Scientist: The target is MoaD, the sulfur-carrier subunit of molybdopterin synthase. The site is a hydrophobic patch with polar edges, beside the C-terminal tail, and the binder is an antibody Fv.

Target: MTKIHIPTPLRQYTGKQADVQVKGGTVGDALSDLTVKHPDLRRHLYTEEGKLRSFVNVYLNDDDVRYLQKEATAIKDGDSISIVPSIAGGGN

Starting design: VH: QVQLVQSGAEVKKPGASVKVSCKASGYTSTNSQIHWVRQAPGQGLEWMGYIEIRYGETSYHQNFKDRVTMTRDTSISTAYMELSRLRSDDTAVYYCARYIIDPRTTEYSVIWGQGTTVTVSS VL: DIVMSQSPSSLSASVGDRVTITCKSSQSLFNPSFGINLLAWYQQKPGKSPKLLIYWASTRASGVPDRFSGSGSGTDFTLTISSLQPEDFATYYCQQQYKGITFGQGTKLEIK

Colleague: All structures and binding changes here are computed, not measured. Numbering is sequential along each chain; HC and LC mark heavy- and light-chain residues, and unmarked residues are the target's. Each variant is built on and compared with the best design so far, and only improvements carry forward.

Scientist: Label the HC P103L variant as gain, loss or neutral for binding.

Colleague: A predicted gain, so it stays. This CDR-H3 position keeps its backbone hydrogen bond to Ser82, while leucine reaches Tyr59 and Val84, probably burying more hydrophobic surface than proline.

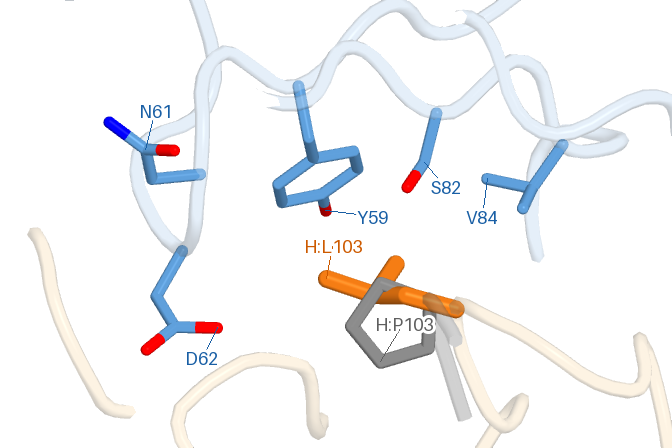
HC P103L near Tyr59, Ser82 and Val84, with the old side chain gray, the new orange and target residues blue. Throughout, dashed lines are the polar contacts of just the one model drawn; only those that persist from model to model count as bonds in the text.

Scientist: Tell me whether HC I101F with LC F34I affects binding.

Colleague: It seems to: predicted binding weakens greatly. HC Phe101 retains Val84 and Pro85 but loses Ile87. In CDR-L1, LC Phe34 spans Pro7, Leu10, Phe55, Val56 and Ile83 through Pro85; the shorter isoleucine reaches only Leu10 and Pro85. Either loss could matter.

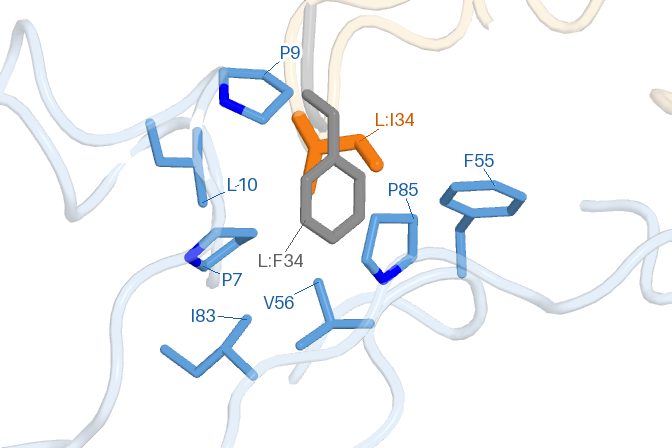
LC F34I near Leu10, Phe55 and Pro85.

Scientist: How would binding shift with HC Y55R and HC L103R?

Colleague: It is predicted to weaken. In CDR-H2, HC Arg55 keeps Tyr67 but loses Asp64. HC Arg103 gains an Asp62 salt bridge and trades the Ser82 hydrogen bond for one to Asn61, which apparently doesn't compensate.

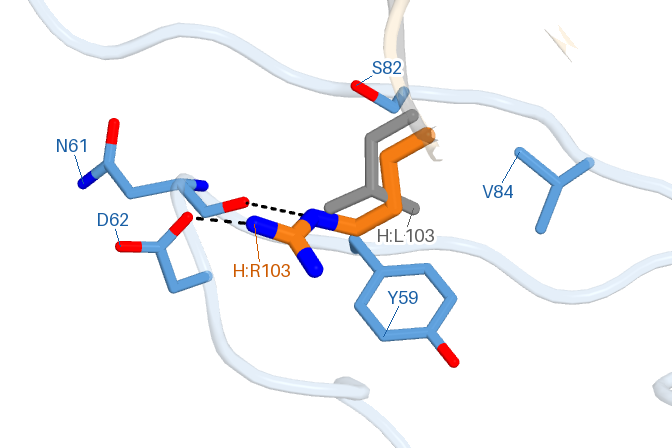
HC L103R near Tyr59, Asn61 and Asp62.

Scientist: Is HC S59L with LC F34W a gain, a loss or neutral?

Colleague: Neutral, as modelled. HC position 59 makes no lasting contact either way. LC Trp34 preserves the aromatic packing and hydrogen-bonds to the His44 backbone, while LC Pro32 loses its bond there.

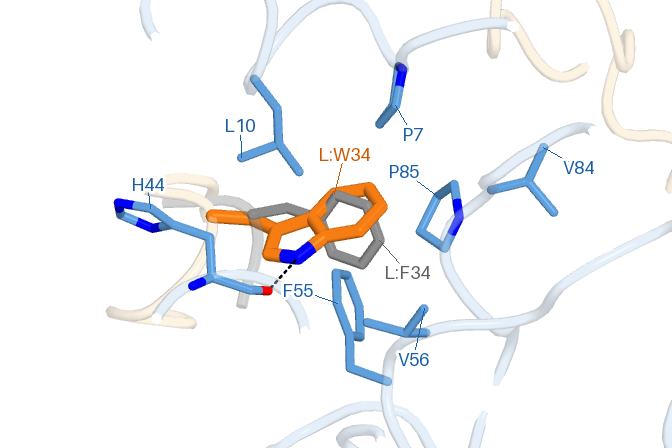
LC F34W near Leu10, His44 and Phe55.

Scientist: Do HC T106G and LC F34M affect binding?

Colleague: They seem to: predicted binding improves, and both stay. HC Gly106 gives up threonine's Pro7 and Thr8 contacts, but HC Thr105 and HC Glu107 form new hydrogen bonds to Thr8, perhaps because the loop can resettle. LC Met34 covers the patch except Phe55 and Ile83. Neither substitution can be credited alone.

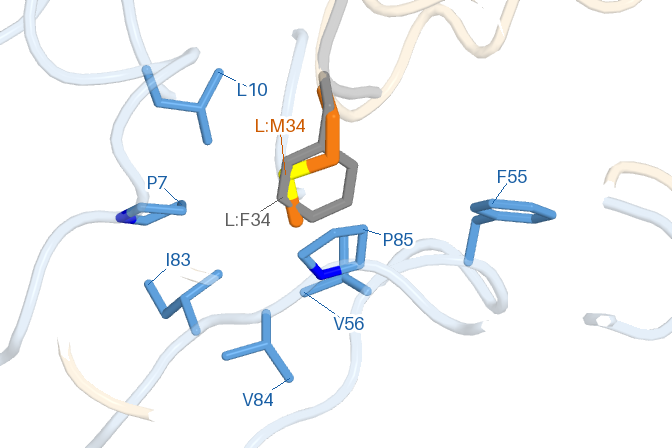
LC F34M near Leu10, Phe55 and Ile83.

Scientist: How would binding shift if the binder took on LC P32H?

Colleague: No real shift is expected. Both residues bond to His44 through their backbone, which may make the side chain unimportant.

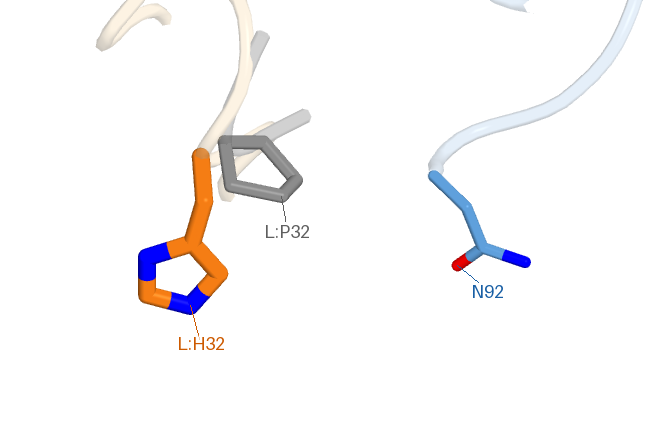
LC P32H with Asn92.

Scientist: Label HC L103H with LC S33E: gain, loss or neutral?

Colleague: A large predicted loss. HC His103 exchanges Tyr59 packing for hydrogen bonds to Asn61 and Asp62, and LC Glu33 adds an Arg53 salt bridge. CDR-H3 loses contacts with His5, Thr8 and Arg11, possibly outweighing those additions.

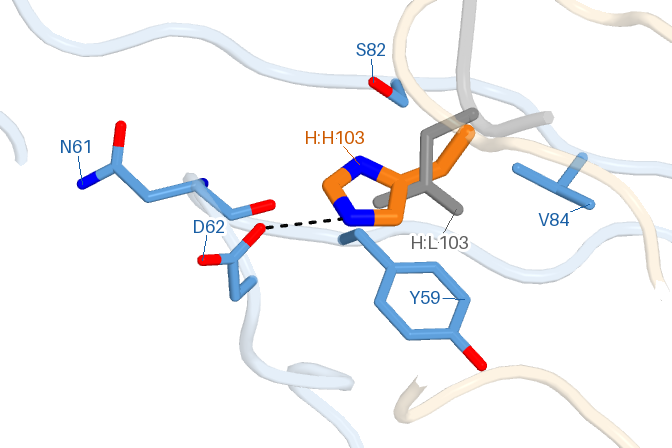
HC L103H near Tyr59, Asn61 and Asp62.

Scientist: Tell me whether HC G106N with LC S33A changes binding.

Colleague: It appears to: computed binding falls sharply. LC Ala33 keeps serine's contacts. HC Asn106 reaches Pro7, unlike glycine, but the same His5, Thr8 and Arg11 contacts disappear, suggesting a displaced CDR-H3.

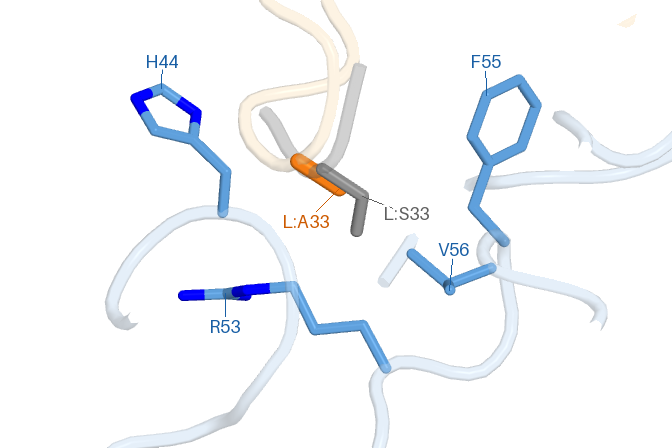
LC S33A near His44, Arg53 and Phe55.

Scientist: How would binding respond to HC R104K and LC G100L?

Colleague: It is predicted to hold steady. Lysine preserves arginine's charge and its His5 and Arg11 contacts. In CDR-L3, LC Leu100 forms a backbone hydrogen bond with Ala88, which glycine only grazes, without evident benefit.

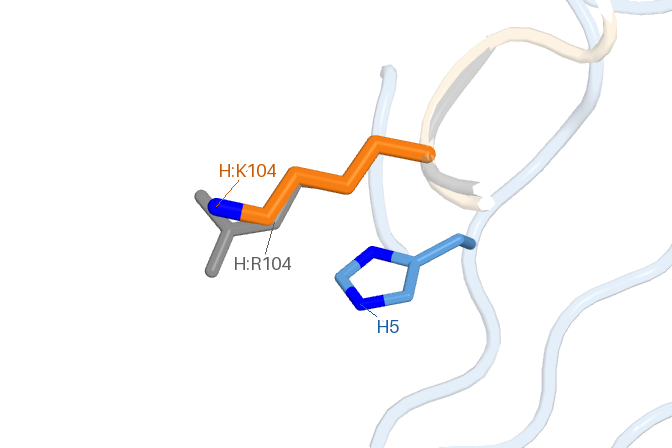
HC R104K beside His5.

Scientist: Gain, loss or neutral for LC M34R with LC L38P?

Colleague: Neutral, by prediction. LC Arg34 abandons methionine's hydrophobic contacts for Phe55, while LC Pro38 loses Phe55. Hydrogen bonds to Asp62 and Arg53 appear elsewhere, but the contacts don't really explain this tolerance.

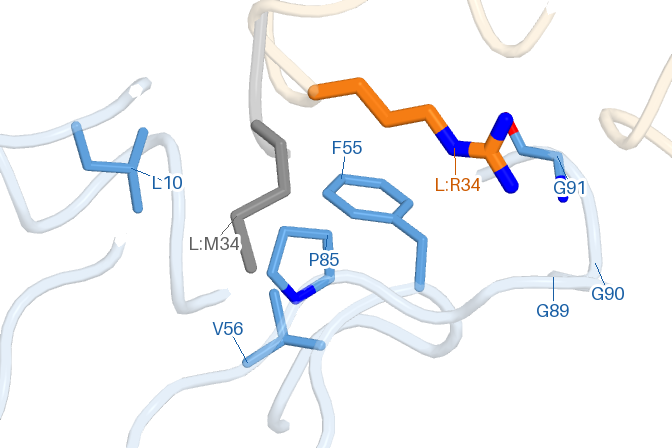
LC M34R near Leu10, Phe55 and Pro85.

Scientist: Does LC N31D with LC M34F affect binding?

Colleague: It seems to: modelled binding improves, so both carry forward. LC Phe34 adds Ile83 to methionine's contacts, plausibly filling the patch better. LC Asp31 rests against Phe55 as asparagine does, and LC Tyr98 joins it. The two substitutions' separate contributions are unknown.

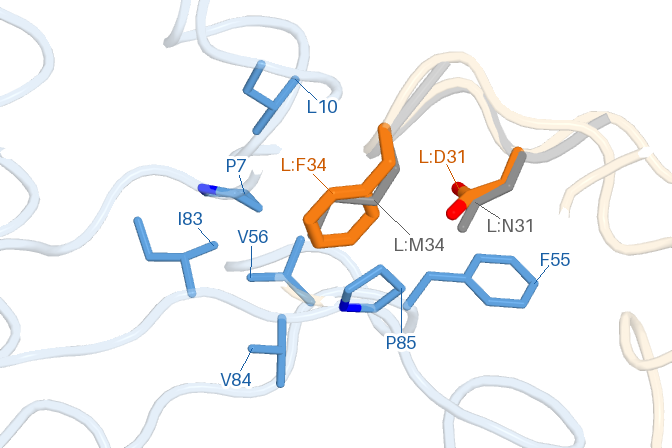
LC M34F and LC N31D near Phe55, Ile83 and Pro85.

Scientist: How would binding shift with LC F34I alone?

Colleague: It is expected to weaken. Isoleucine keeps Pro85 and picks up Pro9, but loses Pro7, Leu10, Val56, Ile83 and Val84. A short, branched side chain apparently cannot match the ring's reach.

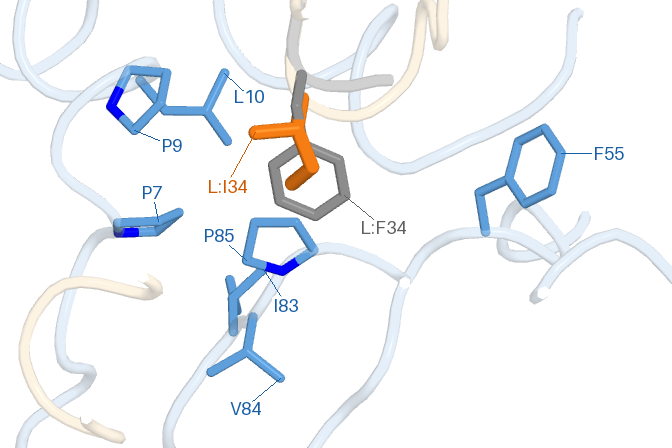
LC F34I near Pro9, Leu10 and Pro85.

Scientist: How would you label HC D102L with LC S33H?

Colleague: A predicted loss. HC position 102 only brushes Val84 either way. LC His33 keeps His44 and adds Arg53 and Phe55 contacts, while LC Leu38 loses Phe55. The contacts offer no clear cause.

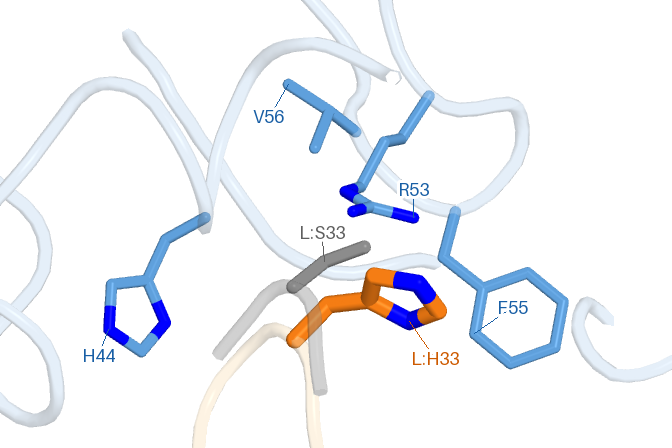
LC S33H near His44, Arg53 and Phe55.

Scientist: Tell me whether LC F34L with LC Q97I affects binding.

Colleague: Apparently so: predicted binding is much weaker. Of the ring's contacts, leucine retains only Pro7 and Pro85. In CDR-L3, LC Ile97 meets Ile87 and moves its backbone hydrogen bond from Gly89 to Ala88, while HC Arg104 loses His5 and Arg11. A poorly filled patch is a plausible cause, though either substitution may contribute.

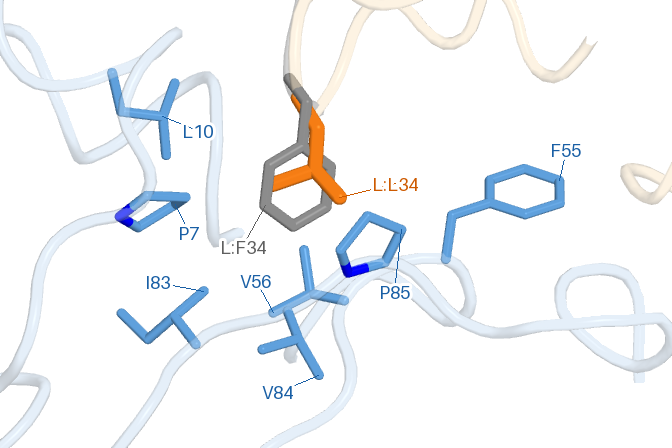
LC F34L near Pro7, Leu10 and Pro85.

Scientist: How would binding shift if the binder took on HC L103H and LC W56L?

Colleague: It is expected to drop steeply. HC His103 lies against Tyr59, Ser82 and Val84 but lacks the backbone hydrogen bond to Ser82. In CDR-L2, tryptophan covers Pro9, whereas the smaller leucine makes no lasting contact. Bonds to Thr8 and Gly89 also disappear, so both chains may sit less securely.

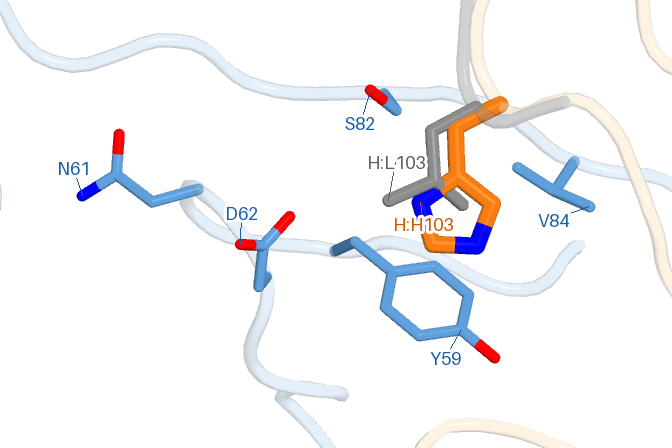
HC L103H near Tyr59, Ser82 and Val84.

Scientist: Label HC Y99M with LC S33N as gain, loss or neutral.

Colleague: A large loss, as computed. In CDR-H3, methionine meets Ile87 as tyrosine does, and LC Asn33 keeps His44 while adding Arg53 and Val56. However, HC Tyr108 loses Ile87, and LC Asp31 and LC Leu38 lose Phe55, so the cost may lie in the surrounding packing.

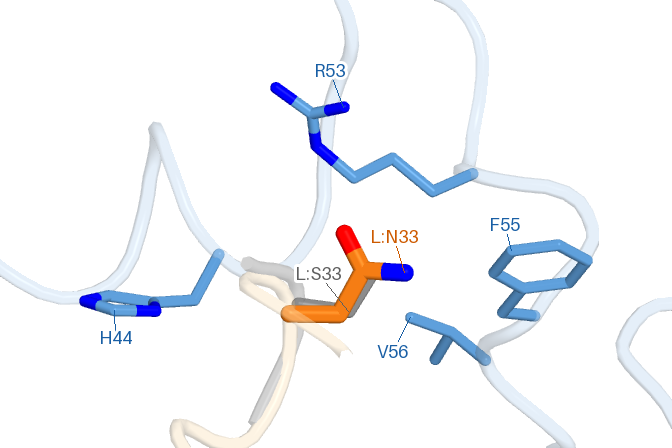
LC S33N near His44, Arg53 and Val56.

Scientist: Does LC F34R with LC Y98F affect binding?

Colleague: It seems to: modelled binding weakens greatly. LC Phe98 keeps Phe55 and adds Gly91, but LC Arg34 holds only Pro85 of the ring's contacts. A charged side chain probably replaces that hydrophobic packing poorly. Still, the earlier arginine variant is predicted neutral against a design with methionine there, so the cost may depend on what is replaced and what else changes.

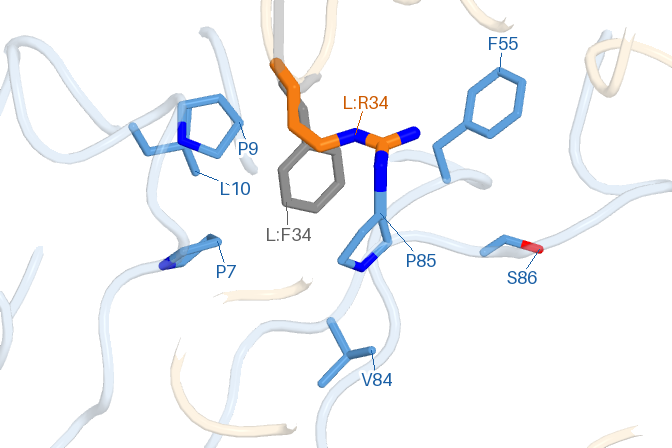
LC F34R near Pro7, Leu10 and Pro85.

Scientist: Which design is best overall?

Colleague: The one carrying HC P103L, HC T106G and LC N31D, with LC position 34 back at its starting phenylalanine. It is predicted to bind far better than the start, and its interface is modelled with confidence.

Final design: VH: QVQLVQSGAEVKKPGASVKVSCKASGYTSTNSQIHWVRQAPGQGLEWMGYIEIRYGETSYHQNFKDRVTMTRDTSISTAYMELSRLRSDDTAVYYCARYIIDLRTGEYSVIWGQGTTVTVSS VL: DIVMSQSPSSLSASVGDRVTITCKSSQSLFDPSFGINLLAWYQQKPGKSPKLLIYWASTRASGVPDRFSGSGSGTDFTLTISSLQPEDFATYYCQQQYKGITFGQGTKLEIK

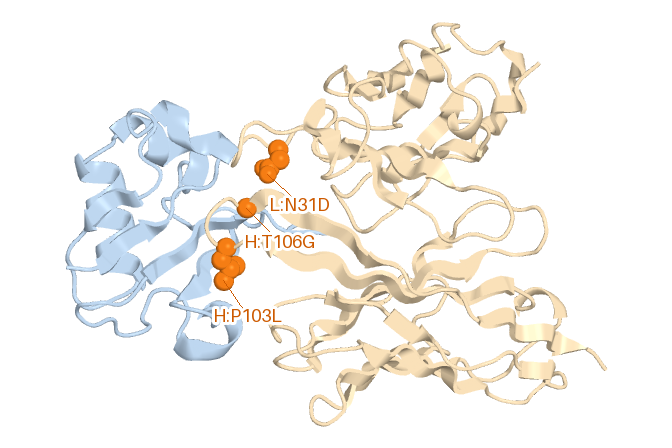
The final complex, with the target pale blue, the binder pale orange and side chains that differ from the start as orange spheres.

Scientist: What does this target want from a binder?

Colleague: The predictions favor a large hydrophobic side chain at LC position 34, reaching Pro7, Leu10, Val56 and Ile83 through Pro85. Phenylalanine suits it, and tryptophan and methionine appear workable. In CDR-H3, they favor leucine at HC position 103 against Tyr59, and possibly glycine at HC position 106, whose neighbours bond to Thr8. Around these, HC Tyr99, HC Ile101 and HC Tyr108 cover Ile87, LC Trp56 covers Pro9, and LC Asp31, LC Leu38 and LC Tyr98 surround Phe55. CDR-H2 supplies polar partners for Asp63 and Tyr67.

The clearest thing to avoid is isoleucine at LC position 34, which lowers predicted binding by itself. The predictions also lean against exchanging that phenylalanine for leucine or arginine, putting histidine or arginine at HC position 103, or replacing LC Ser33, though all of that evidence comes from paired substitutions. Extra salt bridges at the edge of the site do not appear to repay lost packing and backbone hydrogen bonds.